An arginine side chain offers a binder two things: a positive tip that can form salt bridges and hydrogen bonds, and a flexible hydrocarbon stem. This site on the DUF4254 domain-containing protein is crowded with arginines, interspersed with glutamines, prolines and leucines, so a minibinder has to reckon with both charge and shape.

Target sequence: MSRTPAPPAQDFVPFATAALDFHRALNLPAGPLVASRDELDALHAHLVSLHGLLDAHTSRTGPLVPVEGDHLHGARTRIWQAADHIHSAYHASPRPGSGELPTREACRPGLPEGAPELTICQRHQRTARLVRRHSSPADLRAPFTGQIRH

Starting binder: MKYIKTYNELKNANSYELDDIALMISYELLDYQDENGLDINVDLKKEGDKIILEIWSLQDELEVLTVSIEDVVKLFDNAQKLVKKFVKKSQ

Predicted complex (target, then binder):
């Protein structure tokens, strides 16, 4: 079997399989849980990766099967909205070792090099730009009800 | 995407309306971002009688703009012109 230049659809199935294996292995510890900033950063990265996968699939499928492409577009927009909420949760989470209540500005100008927030902030800004190329403001505001008029 | 607001609409805008305007400015900056390899964030907020427009990137030191409501209305139709006119880059 040829393993060199796999079609994009074959690349999608191996990725989805690996992600599923990870989710099956995931165990939450017993007791009260507060998601740490490290966990929220990792979850944000996972959701952004899934958005990229849906984005690629939408781009390939839409021209060939428009109705399937429309639903894939909805999925990539909604996974972005999930990532956006996780990003907000990250900034609402207490900083490790500070003890301070989260009162916080999100990503901000002048974050110092090496700041722990920098990684999630850069990922989020880059992904938001990509989303603006495929979703309108209306797409981003209509997720929960389908009540968009005009 | 064109978005036009009057002076009174901006002056009386709530935070959700300001977020919508910031989002629309973000759409106008997409070509600028591609040309410069930047991922830009745009925020609008009120401070007293002023509207503060913040345009910034973690990949470059774009200066935060402070603009009056009147300046925002006059320049809203092309955010790329606004960025070029009011932003100084760090050297």
């Amino acid at each position: 079997m040829s393993r060199t230049p796999a079609p994009p659809a074959q690349d999608f199935v191996p990725f989805a399989t690996a992600a599923l294996d990870f989710h099956r292995a995931l165990n939450l510890p017993a007791g009260p849980l507060v998601a740490s900033r490290d966990e929220l950063d990792a979850l944000h990265a996972h959701l952004v990766s899934l958005h990229g996968l849906l984005d690629a699939h939408t781009s390939r499928t839409g021209p060939l099967v428009p109705v399937e492409g429309d639903h894939l577009h909805g999925a990539r927009t909604r996974i972005w909205q999930a990532a956006d909420h996780i990003h907000s949760a990250y900034h609402a989470s207490p900083r490790p070792g500070s003890g301070e209540l989260p009162t916080r500005e999100a990503c901000r100008p002048g974050l110092p090099e090496g700041a722990p927030e920098l990684t999630i902030c850069q990922r989020h800004q880059r992904t938001a730009r990509l989303v603006r190329r495929h979703s309108s403001p209306a797409d981003l505001r209509a997720p929960f009800t389908g009540q968009i008029r005009h | 995407m064109k978005y036009i607001k009057t002076y009174n609409e901006l002056k009386n805008a709530n935070s959700y309306e300001l977020d919508d305007i910031a989002l629309m400015i973000s759409y106008e900056l997409l070509d600028y971002q591609d040309e410069n390899g930047l991922d830009i964030n745009v925020d609008l907020k009120k401070e007293g009688d002023k509207i503060i427009l913040e345009i910034w990137s973690l990949q470059d030191e774009l200066e935060v703009l402070t603009v009056s409501i009147e300046d925002v209305v006059k320049l809203f139709d092309n955010a790329q012109k606004l960025v070029k006119k009011f932003v100084k880059k760090s050297q």

Every structure and verdict here comes from computation, with no affinity ever measured. Each candidate edits the binder and is compared with the baseline, the best design up to that point.

## Candidate 1

Problem: Binder S26, in the second helix, rests against target R132. Loop residue G37 has no steady partner, and N41, in the first strand, lies on target Q125. Would ordering S26→A, G37→D and N41→E give me a better predicted binder?

Solution: Yes, and this becomes the baseline. A26 still meets R132, D37 gains a salt bridge to target R129, and E41 only grazes Q125. The new charge pair is a plausible cause, though the edits are not tested separately.

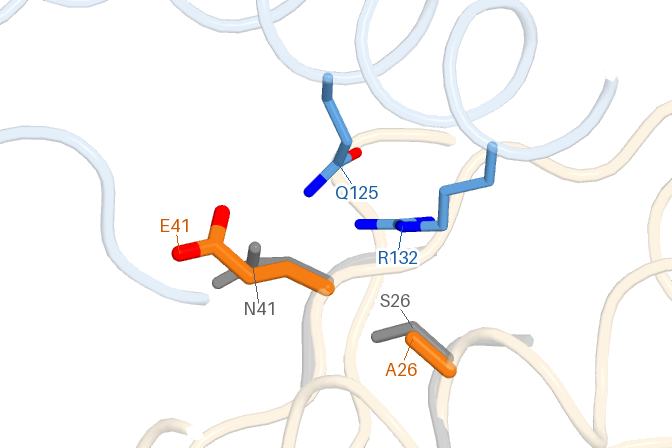
S26→A and N41→E near target Q125 and R132, with old side chains gray, new ones orange and target residues blue. The close-ups each come from a single predicted structure, whose polar contacts are dashed; the description keeps to bonds found in a majority of the models.

## Candidate 2

Problem: Binder L23 touches target P137, and A26 touches target R132. Loop residue L58 nestles among target L111, L118, C121 and Q122, its backbone hydrogen-bonded to Q125. What do L23→M, A26→S and L58→M do to binding?

Solution: They are predicted to impair it, so the baseline stays. The binder cannot be placed reliably, leaving its new contacts unknown. Flexible methionines may fit less snugly than leucines, but the return to serine could also contribute.

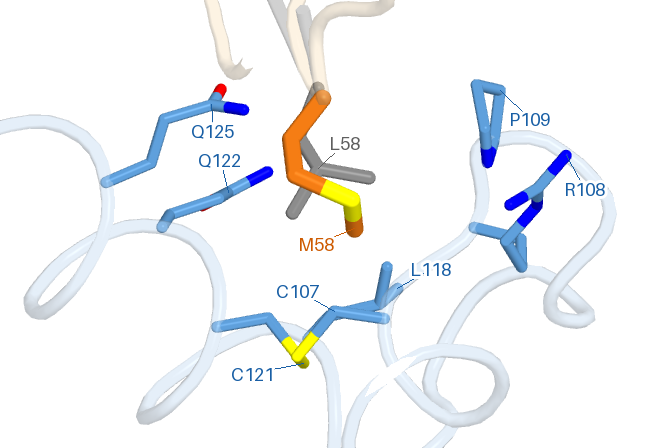
L58→M among target L118, C121, Q122 and Q125.

## Candidate 3

Problem: Binder loop residue D39 lies against target Q125 and R126 and forms salt bridges with R126 and R129. Does D39→E compromise binding?

Solution: Yes, predicted binding is compromised, and D39 stays. No dependable complex emerges. Since the charge is unchanged, reach probably matters: an extra methylene may carry the carboxylate past its best position between the arginines.

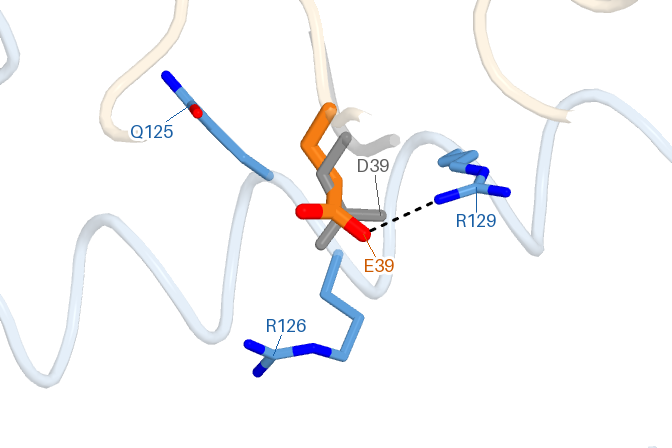
D39→E beside target Q125, R126 and R129.

## Candidate 4

Problem: Binder L58 occupies the partly hydrophobic patch around target L111, L118 and C121. Is the binder weaker or stronger with L58→R?

Solution: Much weaker, by prediction, and L58 is kept. The docking is uncertain, but arginine would bring a charge into greasy surroundings on an already positive surface, which likely explains the loss.

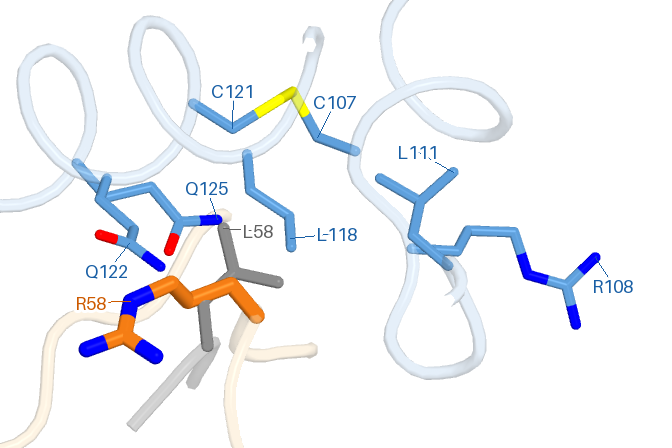
L58→R near target L111, L118, C121 and Q122.

## Candidate 5

Problem: On the binder's second helix, A26 meets target R132 and L30 lies against R132 and R133. Binder E41 just brushes target Q125. Would A26→V, L30→F and E41→Y give me a better binder?

Solution: No, the prediction is a far worse one, with no trustworthy placement, and the baseline stands. Larger side chains may crowd R132, and tyrosine removes a negative charge. No single edit can be blamed.

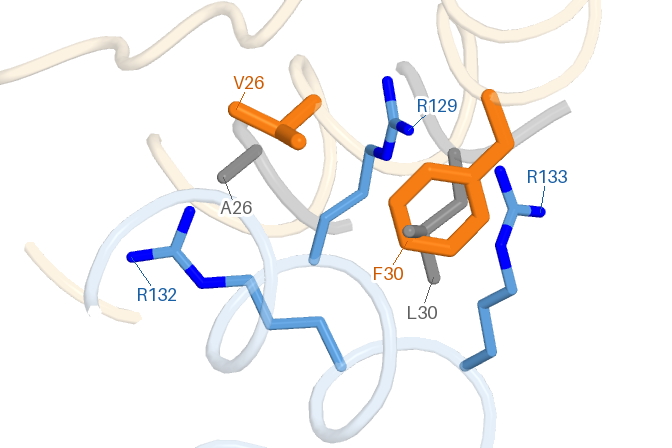
L30→F and A26→V facing target R129, R132 and R133.

## Candidate 6

Problem: Binder D37 pairs with target R129, which also hydrogen-bonds to the backbone of binder L38. W56, in the second strand, covers target C107, R108 and P109. How do D37→Y, L38→E and W56→M affect binding?

Solution: They sharply impair predicted binding, and none is retained. The binding geometry is unresolved. Tyrosine cannot supply the salt bridge, and methionine lacks tryptophan's broad ring, so either loss could matter, as could a reshaped loop.

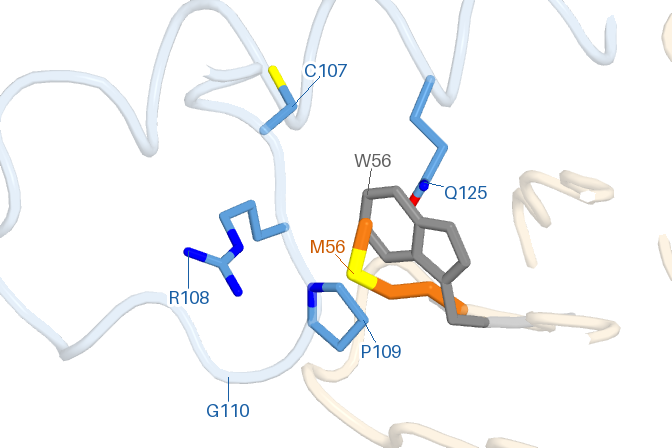
W56→M near target C107, R108 and P109, with the variant laid onto the earlier design's pose.

## Candidate 7

Problem: Binder D20 forms a salt bridge with target R141, L30 leans on target R132 and R133, and L58 sits by target L111 and L118. Is binding compromised by D20→R, L30→F and L58→V?

Solution: Yes, severely in the prediction, so the baseline holds. No reliable arrangement is found. Charge reversal beside R141 should be repulsive, while phenylalanine may be too bulky and valine too short. Their shares cannot be separated.

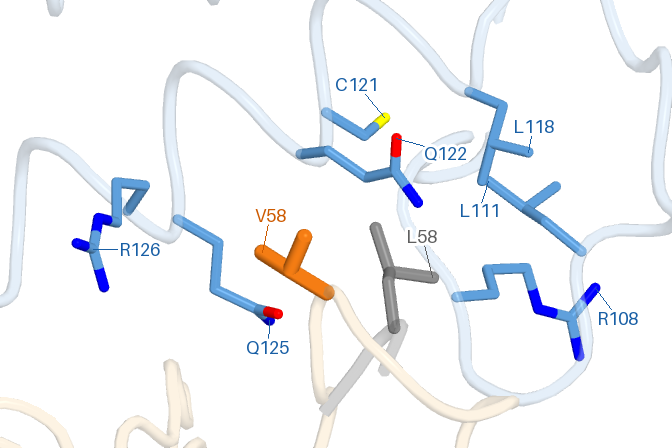
L58→V near target L111, L118 and C121, with the variant laid onto the earlier design's pose.

## Candidate 8

Problem: Binder L58 contacts target L111, L118, C121 and Q122 through a compact, branched side chain. Weaker or stronger: the binder with L58→W?

Solution: Weaker, as modelled, and leucine remains. The fit is uncertain, but the penalty is smaller than with arginine. This suggests that the patch prefers nonpolar groups and also limits their size or shape.

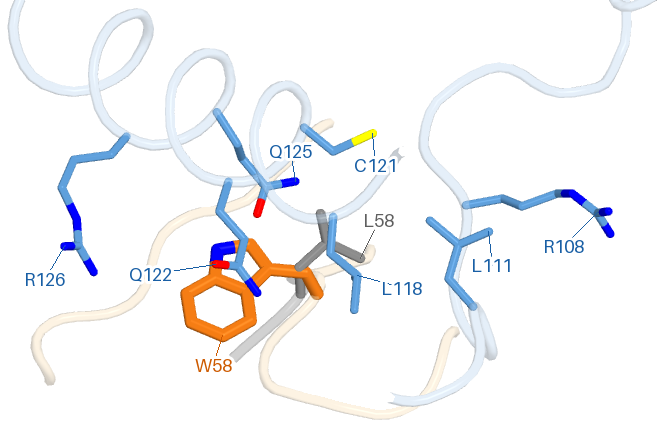
L58→W among target L111, L118, C121 and Q122.

## Candidate 9

Problem: Binder L23 rests on target P137, while neighboring M24 and strand residue D43 have no steady partners. Would ordering L23→E, M24→D and D43→S get me a better binder?

Solution: Yes, a better predicted binder, and the new baseline. E23 keeps the P137 contact, and both E23 and D24 form salt bridges with target R141, the likeliest source of the gain. S43 stays unengaged.

Elsewhere, binder K45 pairs with target E105, while A26 loses touch with target R132 and binder Y27 loses its hydrogen bond to the target S135 backbone.

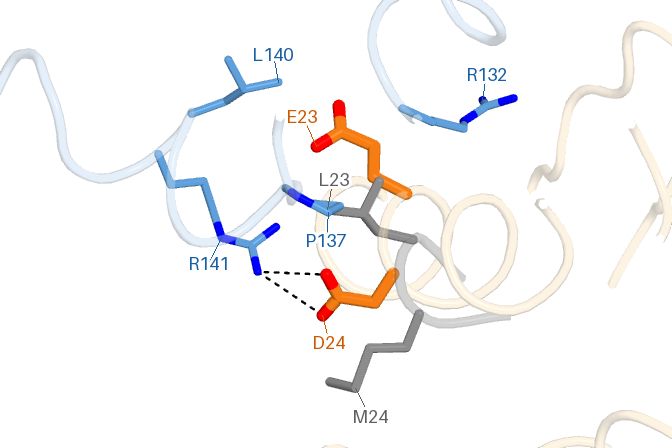
L23→E and M24→D near target P137 and R141.

## Candidate 10

Problem: Binder D20 pairs with target R141. Binder Q33 lies along target R129, bonding to it through the backbone, and hydrogen-bonds to target R132, as does the backbone of binder I40. What do D20→E, Q33→Y and I40→V do to binding?

Solution: They enhance predicted binding and join the baseline. E20 and V40 preserve the earlier contacts. Y33 loses the backbone bond but still meets R129 and hydrogen-bonds to R132.

Binder D34 now also rests against R129, E41 gains a salt bridge to R132, and L58 adds a backbone hydrogen bond to target Q122. The interface may have settled more closely, though the responsible edit is unknown.

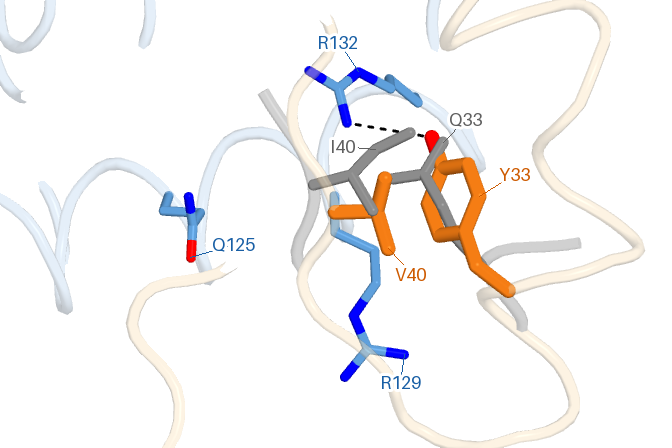
Q33→Y and I40→V beside target Q125, R129 and R132.

## Candidate 11

Problem: Binder E20 pairs with target R141, L58 fills the patch by target L111 and L118, and loop residue D60 has no steady contact. Do E20→L, L58→K and D60→T compromise binding?

Solution: Yes, the computed loss is large, and all are discarded. The binder's position is undetermined. The edits remove negative charges and put a positive one where arginine fared badly, so electrostatics is a likely contributor.

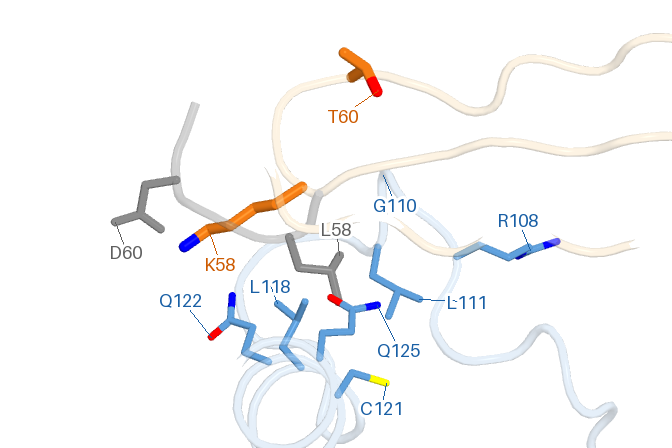
L58→K and D60→T near target L111, L118, Q122 and Q125.

## Candidate 12

Problem: Binder A26 again touches target R132 in this baseline, D37 pairs with target R129, and loop residue V64 touches target P109. Is the binder weaker or stronger with A26→F, D37→N and V64→N?

Solution: It is predicted to be far weaker, with no credible docking, so the baseline is unchanged. Phenylalanine may crowd R132, and neutral asparagine cannot maintain the R129 salt bridge. The effect of N64 is hidden among these.

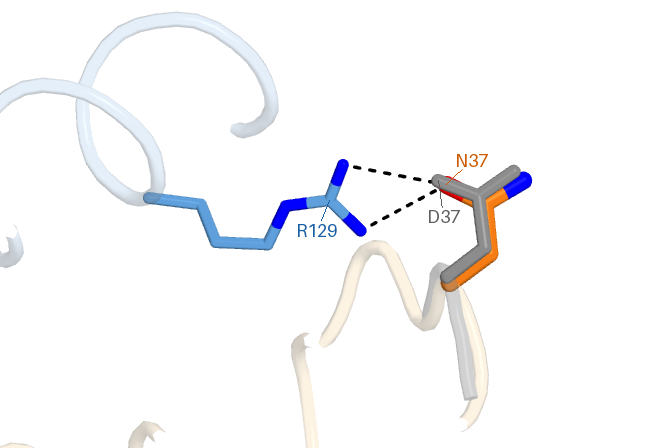
D37→N beside target R129.

## Candidate 13

Problem: Binder V64 makes a nonpolar contact with target P109. Would V64→Q alone give me a better binder?

Solution: Yes, by prediction, and Q64 enters the baseline. Glutamine still rests against P109 and gains no new partner, so the contacts do not explain the improvement.

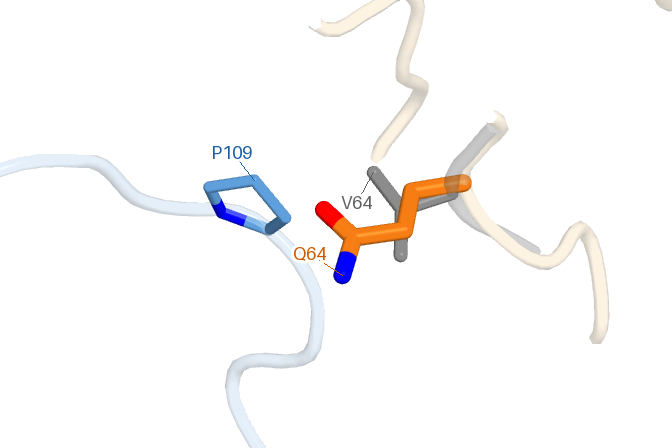
V64→Q beside target P109.

## Candidate 14

Problem: Binder D24 pairs with target R141, K45 now lacks a steady partner, and W56 covers target C107, R108 and P109. What happens to binding with D24→Y, K45→H and W56→M?

Solution: It is greatly impaired in the model, and the baseline remains. No firm placement results. Both candidates containing M56 fare badly, hinting that the ring matters, but each also removes an acid paired with an arginine.

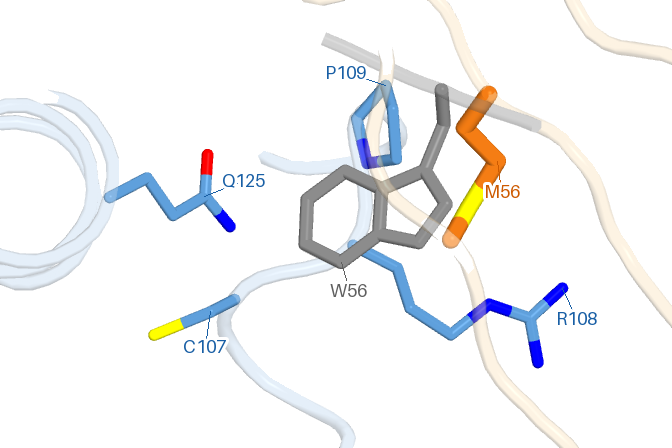
W56→M against target C107, R108 and P109.

## Candidate 15

Problem: Binder D24 pairs with target R141, loop residue Q59 skims target Q125, and Q64 touches target P109. Is binding compromised by D24→N, Q59→E and Q64→A?

Solution: Yes, predicted binding drops steeply, and the edits are left behind. The complex is too uncertain to show why. Neutralizing D24 and shortening Q64 are both plausible causes, and an added acid at 59 does not rescue the combination.

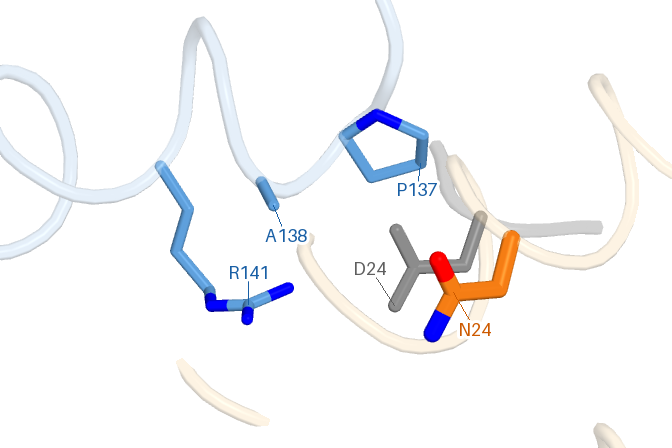
D24→N near target P137, A138 and R141.

## What the target wants

The best design overall is candidate 13, which also carries the edits from candidates 1, 9 and 10. Its predicted binding is far better than that of the start, and its interface is modelled with confidence.

Final binder: MKYIKTYNELKNANSYELDEIAEDIAYELLDYYDENDLDVEVSLKKEGDKIILEIWSLQDELEQLTVSIEDVVKLFDNAQKLVKKFVKKSQ

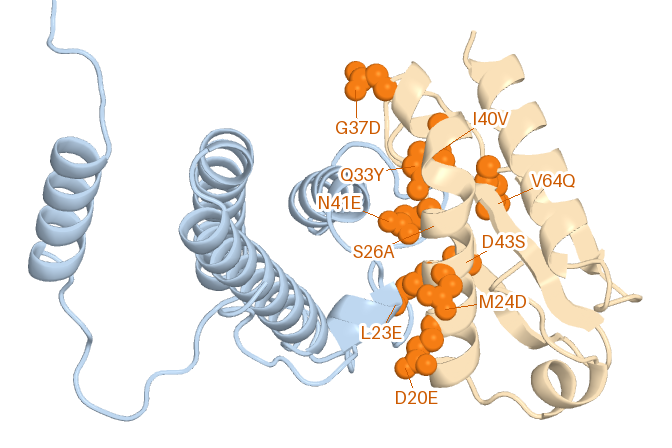
The whole final complex, with the target pale blue, the binder pale orange and side chains that differ from the start as orange spheres.

The predictions favor acids placed to meet the target's arginines. Binder E20, E23 and D24 gather around R141, while D34, D37 and D39 converge on R129. D34 also reaches R133, D39 reaches R126, and E41 pairs with R132. Length matters too: position 39 prefers aspartate to glutamate.

Alongside these charges, binder Y27, L30 and Y33 offer rings and hydrocarbon surface to the target stretch from R129 to P137, and the backbones of L38 and V40 hydrogen-bond to R129 and R132. Binder W56 covers target C107 to P109, and leucine is the best residue tried at 58, facing target L111, L118 and C121. Position 64 favors glutamine over valine beside target P109.

The predictions argue most directly against arginine or tryptophan at 58 and a longer acid at 39. On the weaker evidence of combined edits, they also discourage adding bulk at 26 or 30, replacing W56, and neutralizing or reversing the acids that face R129 and R141.